Edits to a minibinder against an RNA 2',3'-cyclic phosphodiesterase

Target, RNA 2',3'-cyclic phosphodiesterase from Actinomycetota (possibly a single domain): MRAFFAVLPPSSAHEDLVAHLQPRRDADTGRDWRWTREEHLHLTLAFLPDLPDRAEDPLVESVSAWAARQEPAPLSLGGAGAFPDPGGAKVIWIGVDEGGAGSLRAWSRSLRDHANHAGAEVDGQRFTPHVTVARSSRRRPAGRWVQALDAYRGPRFVVEEIVLIASHLGQGAGGSPRYEVRHRFPLGGPVGG

Starting binder: MKFKLEYNYDPEARMLIMSWLKVEEMKKNGASNEEVKKFIRKFFKEEPEDREFDLKDYEEEFL

Modelled complex:
Amino acid sequence: MRAFFAVLPPSSAHEDLVAHLQPRRDADTGRDWRWTREEHLHLTLAFLPDLPDRAEDPLVESVSAWAARQEPAPLSLGGAGAFPDPGGAKVIWIGVDEGGAGSLRAWSRSLRDHANHAGAEVDGQRFTPHVTVARSSRRRPAGRWVQALDAYRGPRFVVEEIVLIASHLGQGAGGSPRYEVRHRFPLGGPVGG
Amino acid sequence: MKFKLEYNYDPEARMLIMSWLKVEEMKKNGASNEEVKKFIRKFFKEEPEDREFDLKDYEEEFL
Repeated sequence: MRAFFAVLPPSSAHEDLVAHLQPRRDADTGRDWRWTREEHLHLTLAFLPDLPDRAEDPLVESVSAWAARQEPAPLSLGGAGAFPDPGGAKVIWIGVDEGGAGSLRAWSRSLRDHANHAGAEVDGQRFTPHVTVARSSRRRPAGRWVQALDAYRGPRFVVEEIVLIASHLGQGAGGSPRYEVRHRFPLGGPVGG
Repeated sequence: MKFKLEYNYDPEARMLIMSWLKVEEMKKNGASNEEVKKFIRKFFKEEPEDREFDLKDYEEEFL
């Protein structure tokens, strides 16, 4: 199963980001970029290209126990970047505040360990928290887009759960992936701050 | 060959970055334009992102 752990921004943060992106989407008159569908906006914590079917239940069990011991954490979306780089990008993304980044990195590291213990690999050597907002099939100059978006500062919110999502390629609107929330993992402690 | 991805890409971004890295490696190792085109068409046929993906635009980046 193609799956990933993620944070889904709550309605207030999601709506703020969507409203901020709309003028930028409208300004892309050449249609150089595929702007992420609003229902797909998310923060990936760990991507599992192949979660074996027999590994799902043990993984869910261990992550549930772990999540119950974590504290909900504050986070705000803001800042921008590009992959692989702004001079020739395939992806434009929105970042997070520095404190939020620390919490997300710690959770991502733990989720990788739980996945590995259950027999599933997690992609990527480094964790850079990001919300992908636009994609291009070819590398394109994105420096001006990143500069414009880097000023974004979203509302502060509390991350109260992590989700496991299955990605069903080609089954969504317009041939996009269909995301299925397989499990929700409430973070079990009081907000520490 | 096993790639070590630098970042924890989201699922859709991963497809674009992985395919780009594989093509760069193929070209570094002397792959022809036809071999690269065949790889790209196979890769995205087996793991489609969405119908709005411009496969022709992608191929023209490398060829």

All structures and outcomes here are computed predictions that no experiment has checked.

1. M18E gives a better predicted binder and becomes the working design. Met18, in the binder's first helix, has no lasting contact, whereas glutamate forms a salt bridge with target Arg2. That charge pairing probably helps, although the binder also repositions, gaining a hydrogen bond from its Tyr7 to target Arg126 and losing the bridge from its Lys2 to target Glu121.

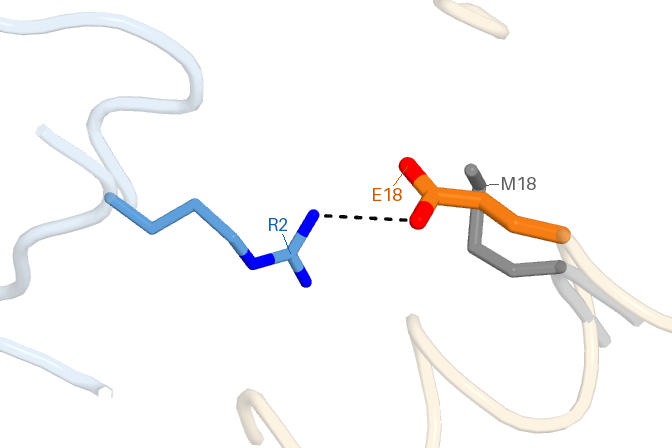
M18E beside target Arg2, with the old binder laid onto the new pose, the old side chain gray, the new one orange and target residues blue. Each close-up shows one of several predicted models, with close polar atoms joined by dashes; a bond that most other predictions lack is treated as absent in the text.

2. With Y9E+D50E, the modelled interface deteriorates sharply, and the pair is discarded. The binder's loop residue Tyr9 had rested against target Phe83 and Val91, while its Asp50, in the third helix, only grazed the target. The variant cannot be placed reliably. Putting a charge against a hydrophobic patch is the likelier cause, but neither edit is tested alone.

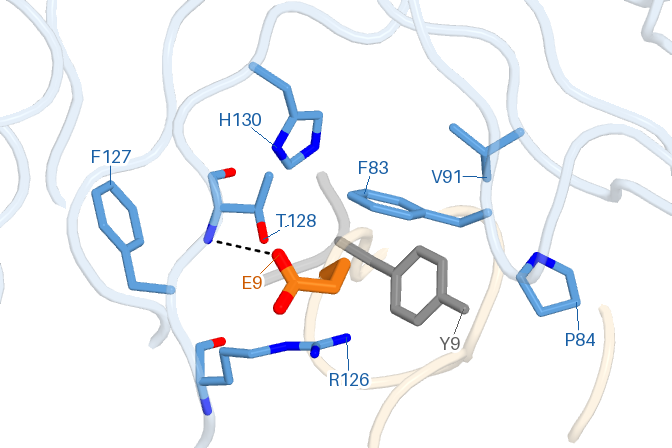
Y9E with target Phe83, Val91 and nearby residues.

3. E6Q+F53Y leaves the score essentially unchanged and is not kept. In the binder's loop, Gln6 loses the salt bridge to target Arg126 but retains backbone hydrogen bonds to Gln125 and Arg126, which need no charged side chain. In its third helix, Tyr53 touches only target Arg31, where phenylalanine also reached Asp32 and Arg34. New polar contacts elsewhere may offset these losses.

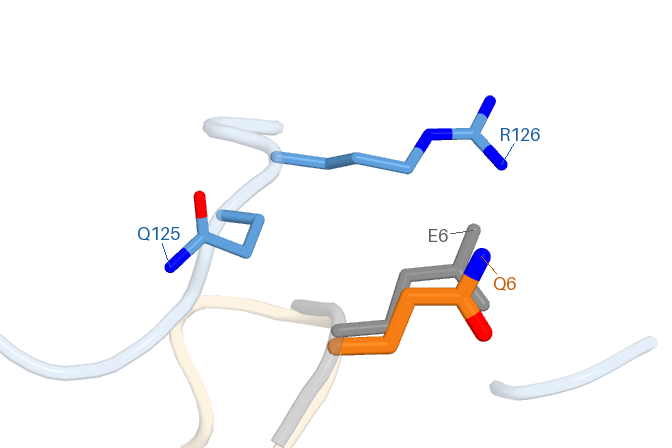
E6Q with target Gln125 and Arg126.

4. K22Q is predicted to be advantageous and joins the working design. Neither lysine nor glutamine at this site in the binder's first helix holds a contact with the target, so local contacts do not explain the gain. Elsewhere, binder Asp57 acquires a salt bridge to target Arg138. Removing a positive charge may suit such an arginine-rich partner.

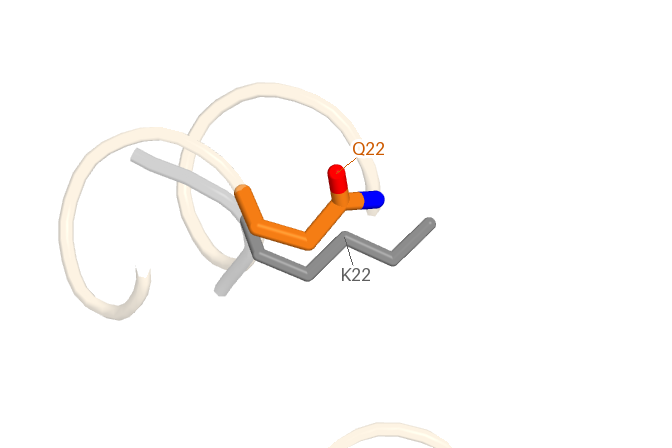
K22Q, with no target residue close enough to draw.

5. E47M yields a poorer predicted binder and is set aside. The binder's loop residue Glu47 lay against target Gly174, and methionine finds no persistent partner. Backbone hydrogen bonds from binder Leu5 and Glu6 to the target's stretch from Asp123 to Gln125 also disappear, so the cost may arise partly far from the edit.

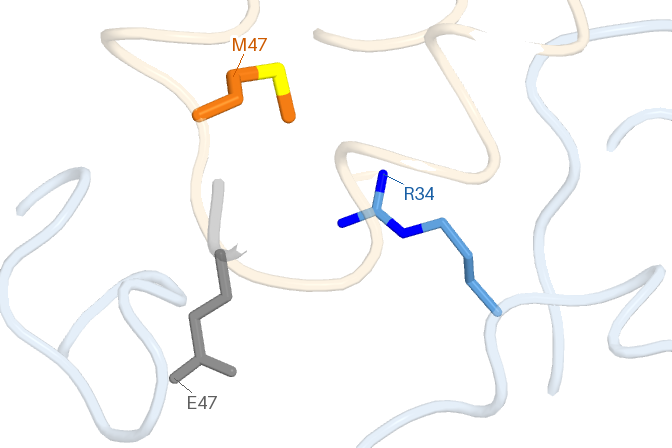
E47M with target Arg34, the old binder laid onto the new pose.

6. S19P makes the modelled interaction much weaker, and the working design stands. Neither residue at this position in the binder's first helix engages the target. The binder nevertheless moves, its Tyr7 leaving target Phe83 and its Asn8 losing hydrogen bonds to the backbone of target Thr44 and Thr128. Proline lacks an amide hydrogen and may reshape the helix, unfavorably in this particular sequence.

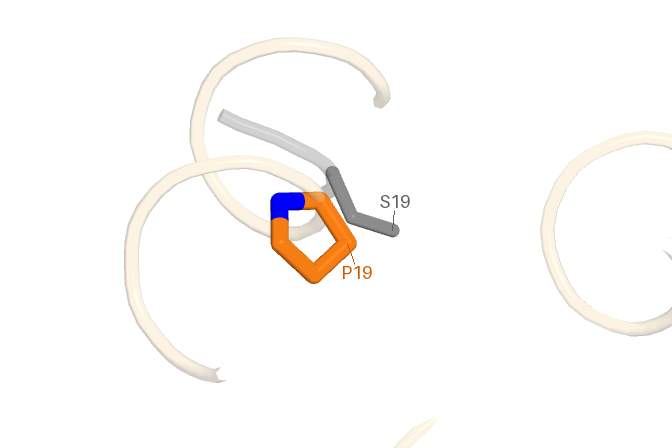
S19P, with the old binder laid onto the new pose and no target residue close enough to draw.

7. D10A+L21A is inferior by the score and is dropped. Asp10, just before the binder's first helix, made a hydrogen bond to target Thr132 and a salt bridge to Arg135. Alanine can make neither and merely brushes the site. Binder position 21 is out of contact before and after, though shortening its leucine could loosen the fold. Either edit might be responsible.

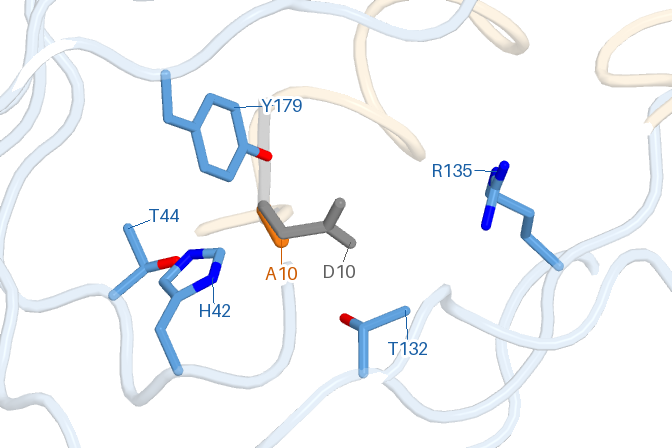
D10A with target His42, Thr44, Thr132, Arg135 and Tyr179.

8. Y7F+L16T+D57K is predicted to be damaging and is not adopted. Without its hydroxyl, binder Phe7 loses the hydrogen bond to target Arg126 but stays against Phe83. Binder Thr16 hydrogen-bonds to target Arg135, which leucine had leaned on. Binder Lys57 pairs with target Asp32, but faces Arg138 and Arg140, both formerly salt-bridged to aspartate. Repulsion is a plausible cause, though the edits are not separated.

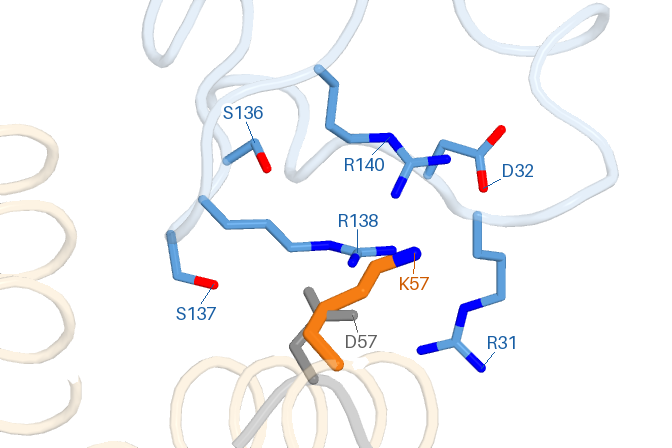
D57K with target Asp32, Arg138, Arg140 and their neighbors.

9. The modelled interface deteriorates severely with R14N+W20Q, which is rejected. In the binder's first helix, Arg14 lay against target Phe47 and formed a salt bridge with Asp123, while Trp20 covered target Ser137 and Arg138. With two smaller polar residues, no dependable binding arrangement emerges. Lost packing surface may be the reason, but each edit's share is unknown.

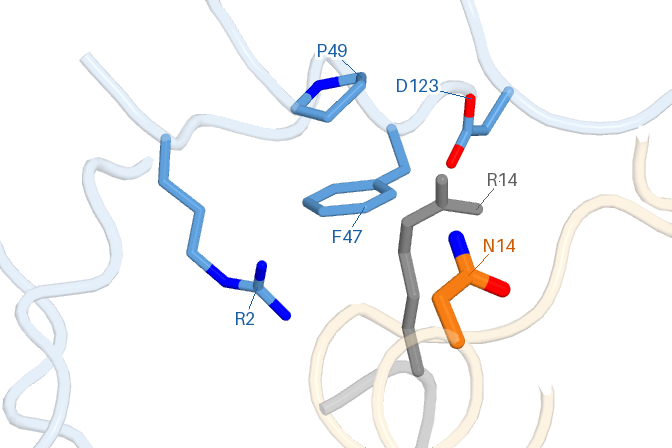
R14N with target Arg2, Phe47, Pro49 and Asp123.

10. E47M+D54M is superior by the score, and both edits are carried forward. Binder Met47 now touches target Gly175, where glutamate touched Gly174. In the binder's third helix, Met54 gives up aspartate's salt bridge to target Arg34 and hydrogen bond to Ser137, and lies against Ser137 instead. Since E47M alone was unfavorable in the same background, D54M appears to make the difference, at least alongside Met47. A flexible nonpolar chain may fit this surface better.

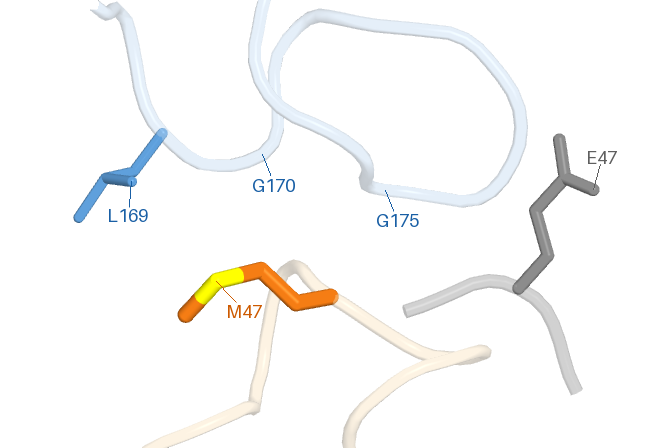
E47M with target Leu169, Gly170 and Gly175, the old binder laid onto the new pose.

11. With D10A+I17V+S19P, the modelled interaction gets stronger, and all three enter the working design. Binder Ala10 forfeits the hydrogen bond to target Thr132, Val17 keeps isoleucine's contact with target Lys90, and Pro19 stays off the interface. Nearby, binder Pro11 gains contact with target Thr44, and binder Glu12 gains a backbone hydrogen bond to target Arg135. D10A and S19P both appeared in poorer variants, so their effects seem to depend on context, and no single edit can take the credit.

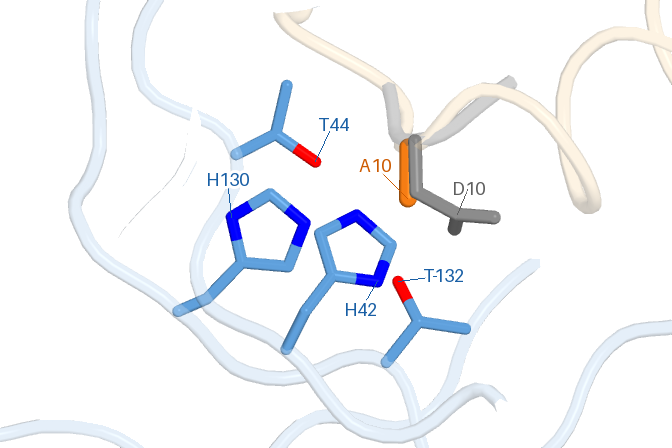
D10A with target His42, Thr44, His130 and Thr132.

12. E60Q is predicted to be tolerated, without a gain, and is not retained. Glu60, in the binder's third helix, forms salt bridges with target Arg138 and Arg140 but sits near the like charge of target Asp32. Glutamine hydrogen-bonds to both arginines and removes that repulsion, which may make for an even trade.

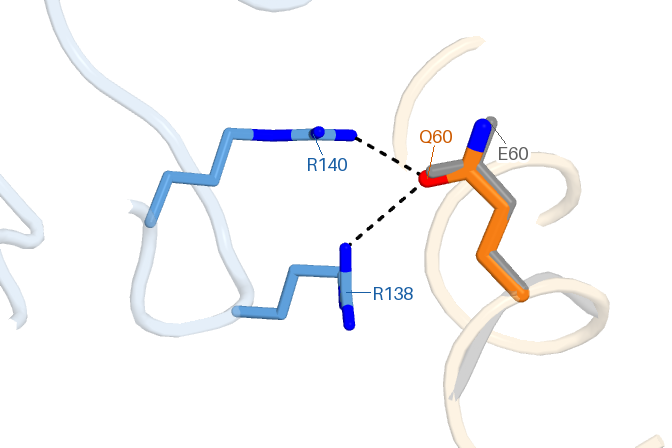
E60Q with target Arg138 and Arg140.

13. R14I is neither a better nor a poorer predicted binder, so arginine stays. Binder Ile14 preserves the contact with target Phe47 but loses the salt bridge to Asp123, while binder Leu5 and Glu6 regain backbone bonds to the target. The charge thus seems dispensable when nonpolar contact remains, which is consistent with the heavy loss for the variant containing Asn14.

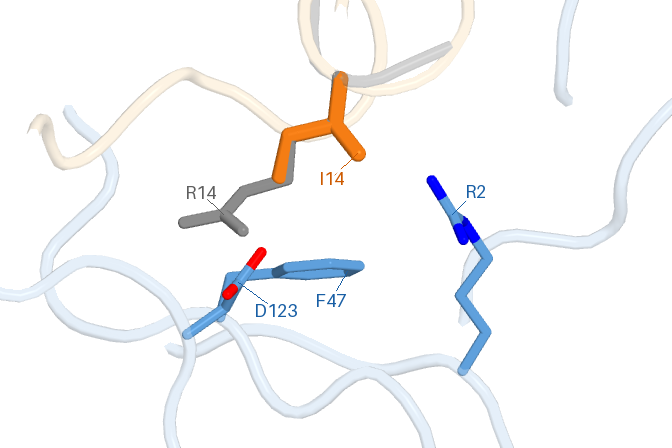
R14I with target Arg2, Phe47 and Asp123.

14. M54H is predicted to be highly damaging and is discarded. Binder Met54 had rested against target Ser137, and with histidine the model finds no trustworthy placement for the binder. Because both aspartate and methionine allow a complex, polarity alone is an unlikely explanation. The rigid ring may simply not fit.

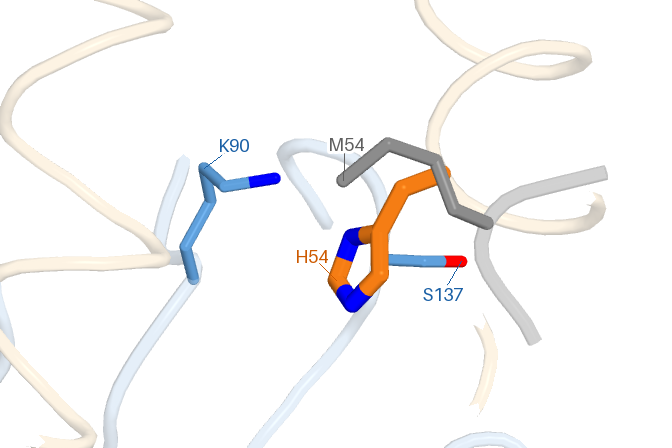
M54H with target Lys90 and Ser137.

15. E46D+D50S makes no clear difference to the modelled interface and is left out. The binder's loop position 46 only skims target Gly170 and Gly175 with either acid. Binder Ser50 replaces salt bridges to target Arg34 and Arg135 with a hydrogen bond to Arg34, suggesting that a small polar side chain suffices here.

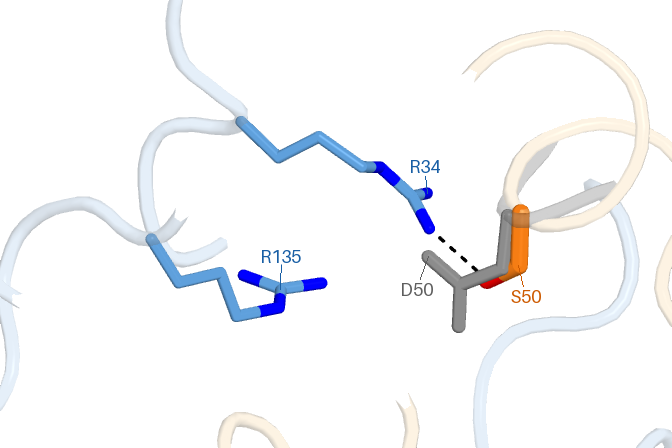
D50S with target Arg34 and Arg135.

16. N8R produces a poorer predicted binder and is not kept. The binder's loop residue Asn8 sits against target Phe127 and Thr128, hydrogen-bonding to the backbone of Thr128. Arginine loses that bond, stretches along target Gly124 to Phe127 and approaches the positive charge of target Arg112. Its wider reach apparently fails to repay the repulsion and the lost bond.

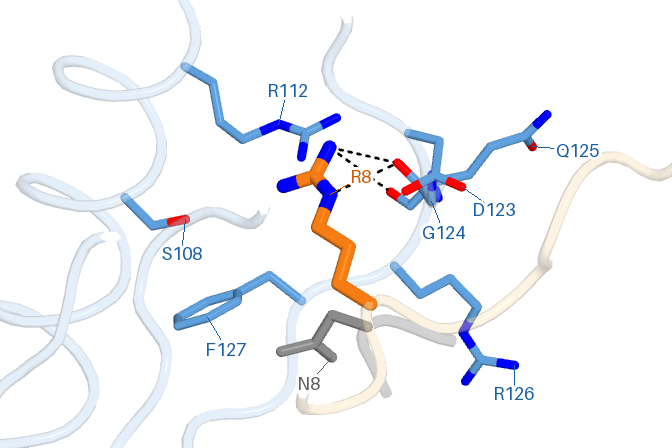
N8R with target Arg112, Asp123 to Phe127, and Ser108.

The best design overall is variant 11, which carries D10A+I17V+M18E+S19P+K22Q+E47M+D54M. It is a far better predicted binder than the start, with a confidently modelled interface.

Final binder: MKFKLEYNYAPEARMLVEPWLQVEEMKKNGASNEEVKKFIRKFFKEMPEDREFMLKDYEEEFL

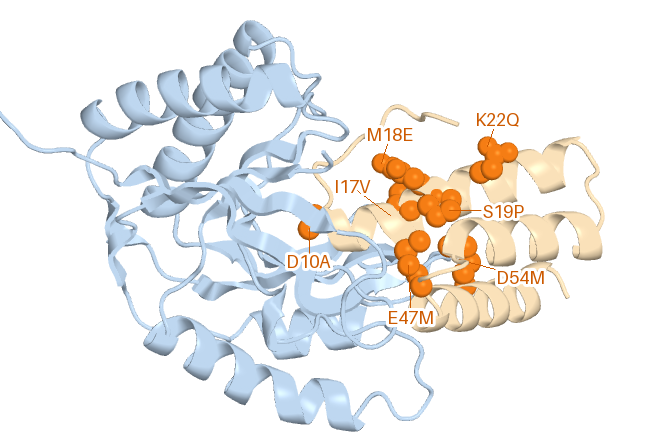
The final complex, with the target pale blue, the binder pale orange and side chains that differ from the start as orange spheres.

The predictions favor a binder that covers the target's hydrophobic patches and meets its arginines with acidic or neutral polar groups. In the binder's opening loop, aromatic Tyr7 and Tyr9 cover target Phe83, Pro84 and Val91, while compact Asn8 bonds to the Thr128 backbone. In its first helix, Pro11 and a side chain with nonpolar bulk at 14 meet target Phe47, and Trp20 spans target Ser137 and Arg138. The binder's Glu18 is favored, although it ends up near target Asp123 without its bridge to Arg2.

In the binder's third helix, methionine is the preferred residue tried at 54, and Phe53 lies along target Asp32 to Arg34. Binder Glu49, Asp50, Asp57, Glu60 and Glu61 face target Arg34, Arg37, Arg135, Arg138 and Arg140, with neutral polar replacements tolerated at 50 and 60.

The predictions argue against arginine at binder position 8 and histidine at 54. On evidence from combined edits only, they also discourage lysine at 57, a charge at 9, and small polar residues at 14 and 20 together. Ala10, Pro19 and Met47 are favored only in combination with other edits and should not be assumed to help alone.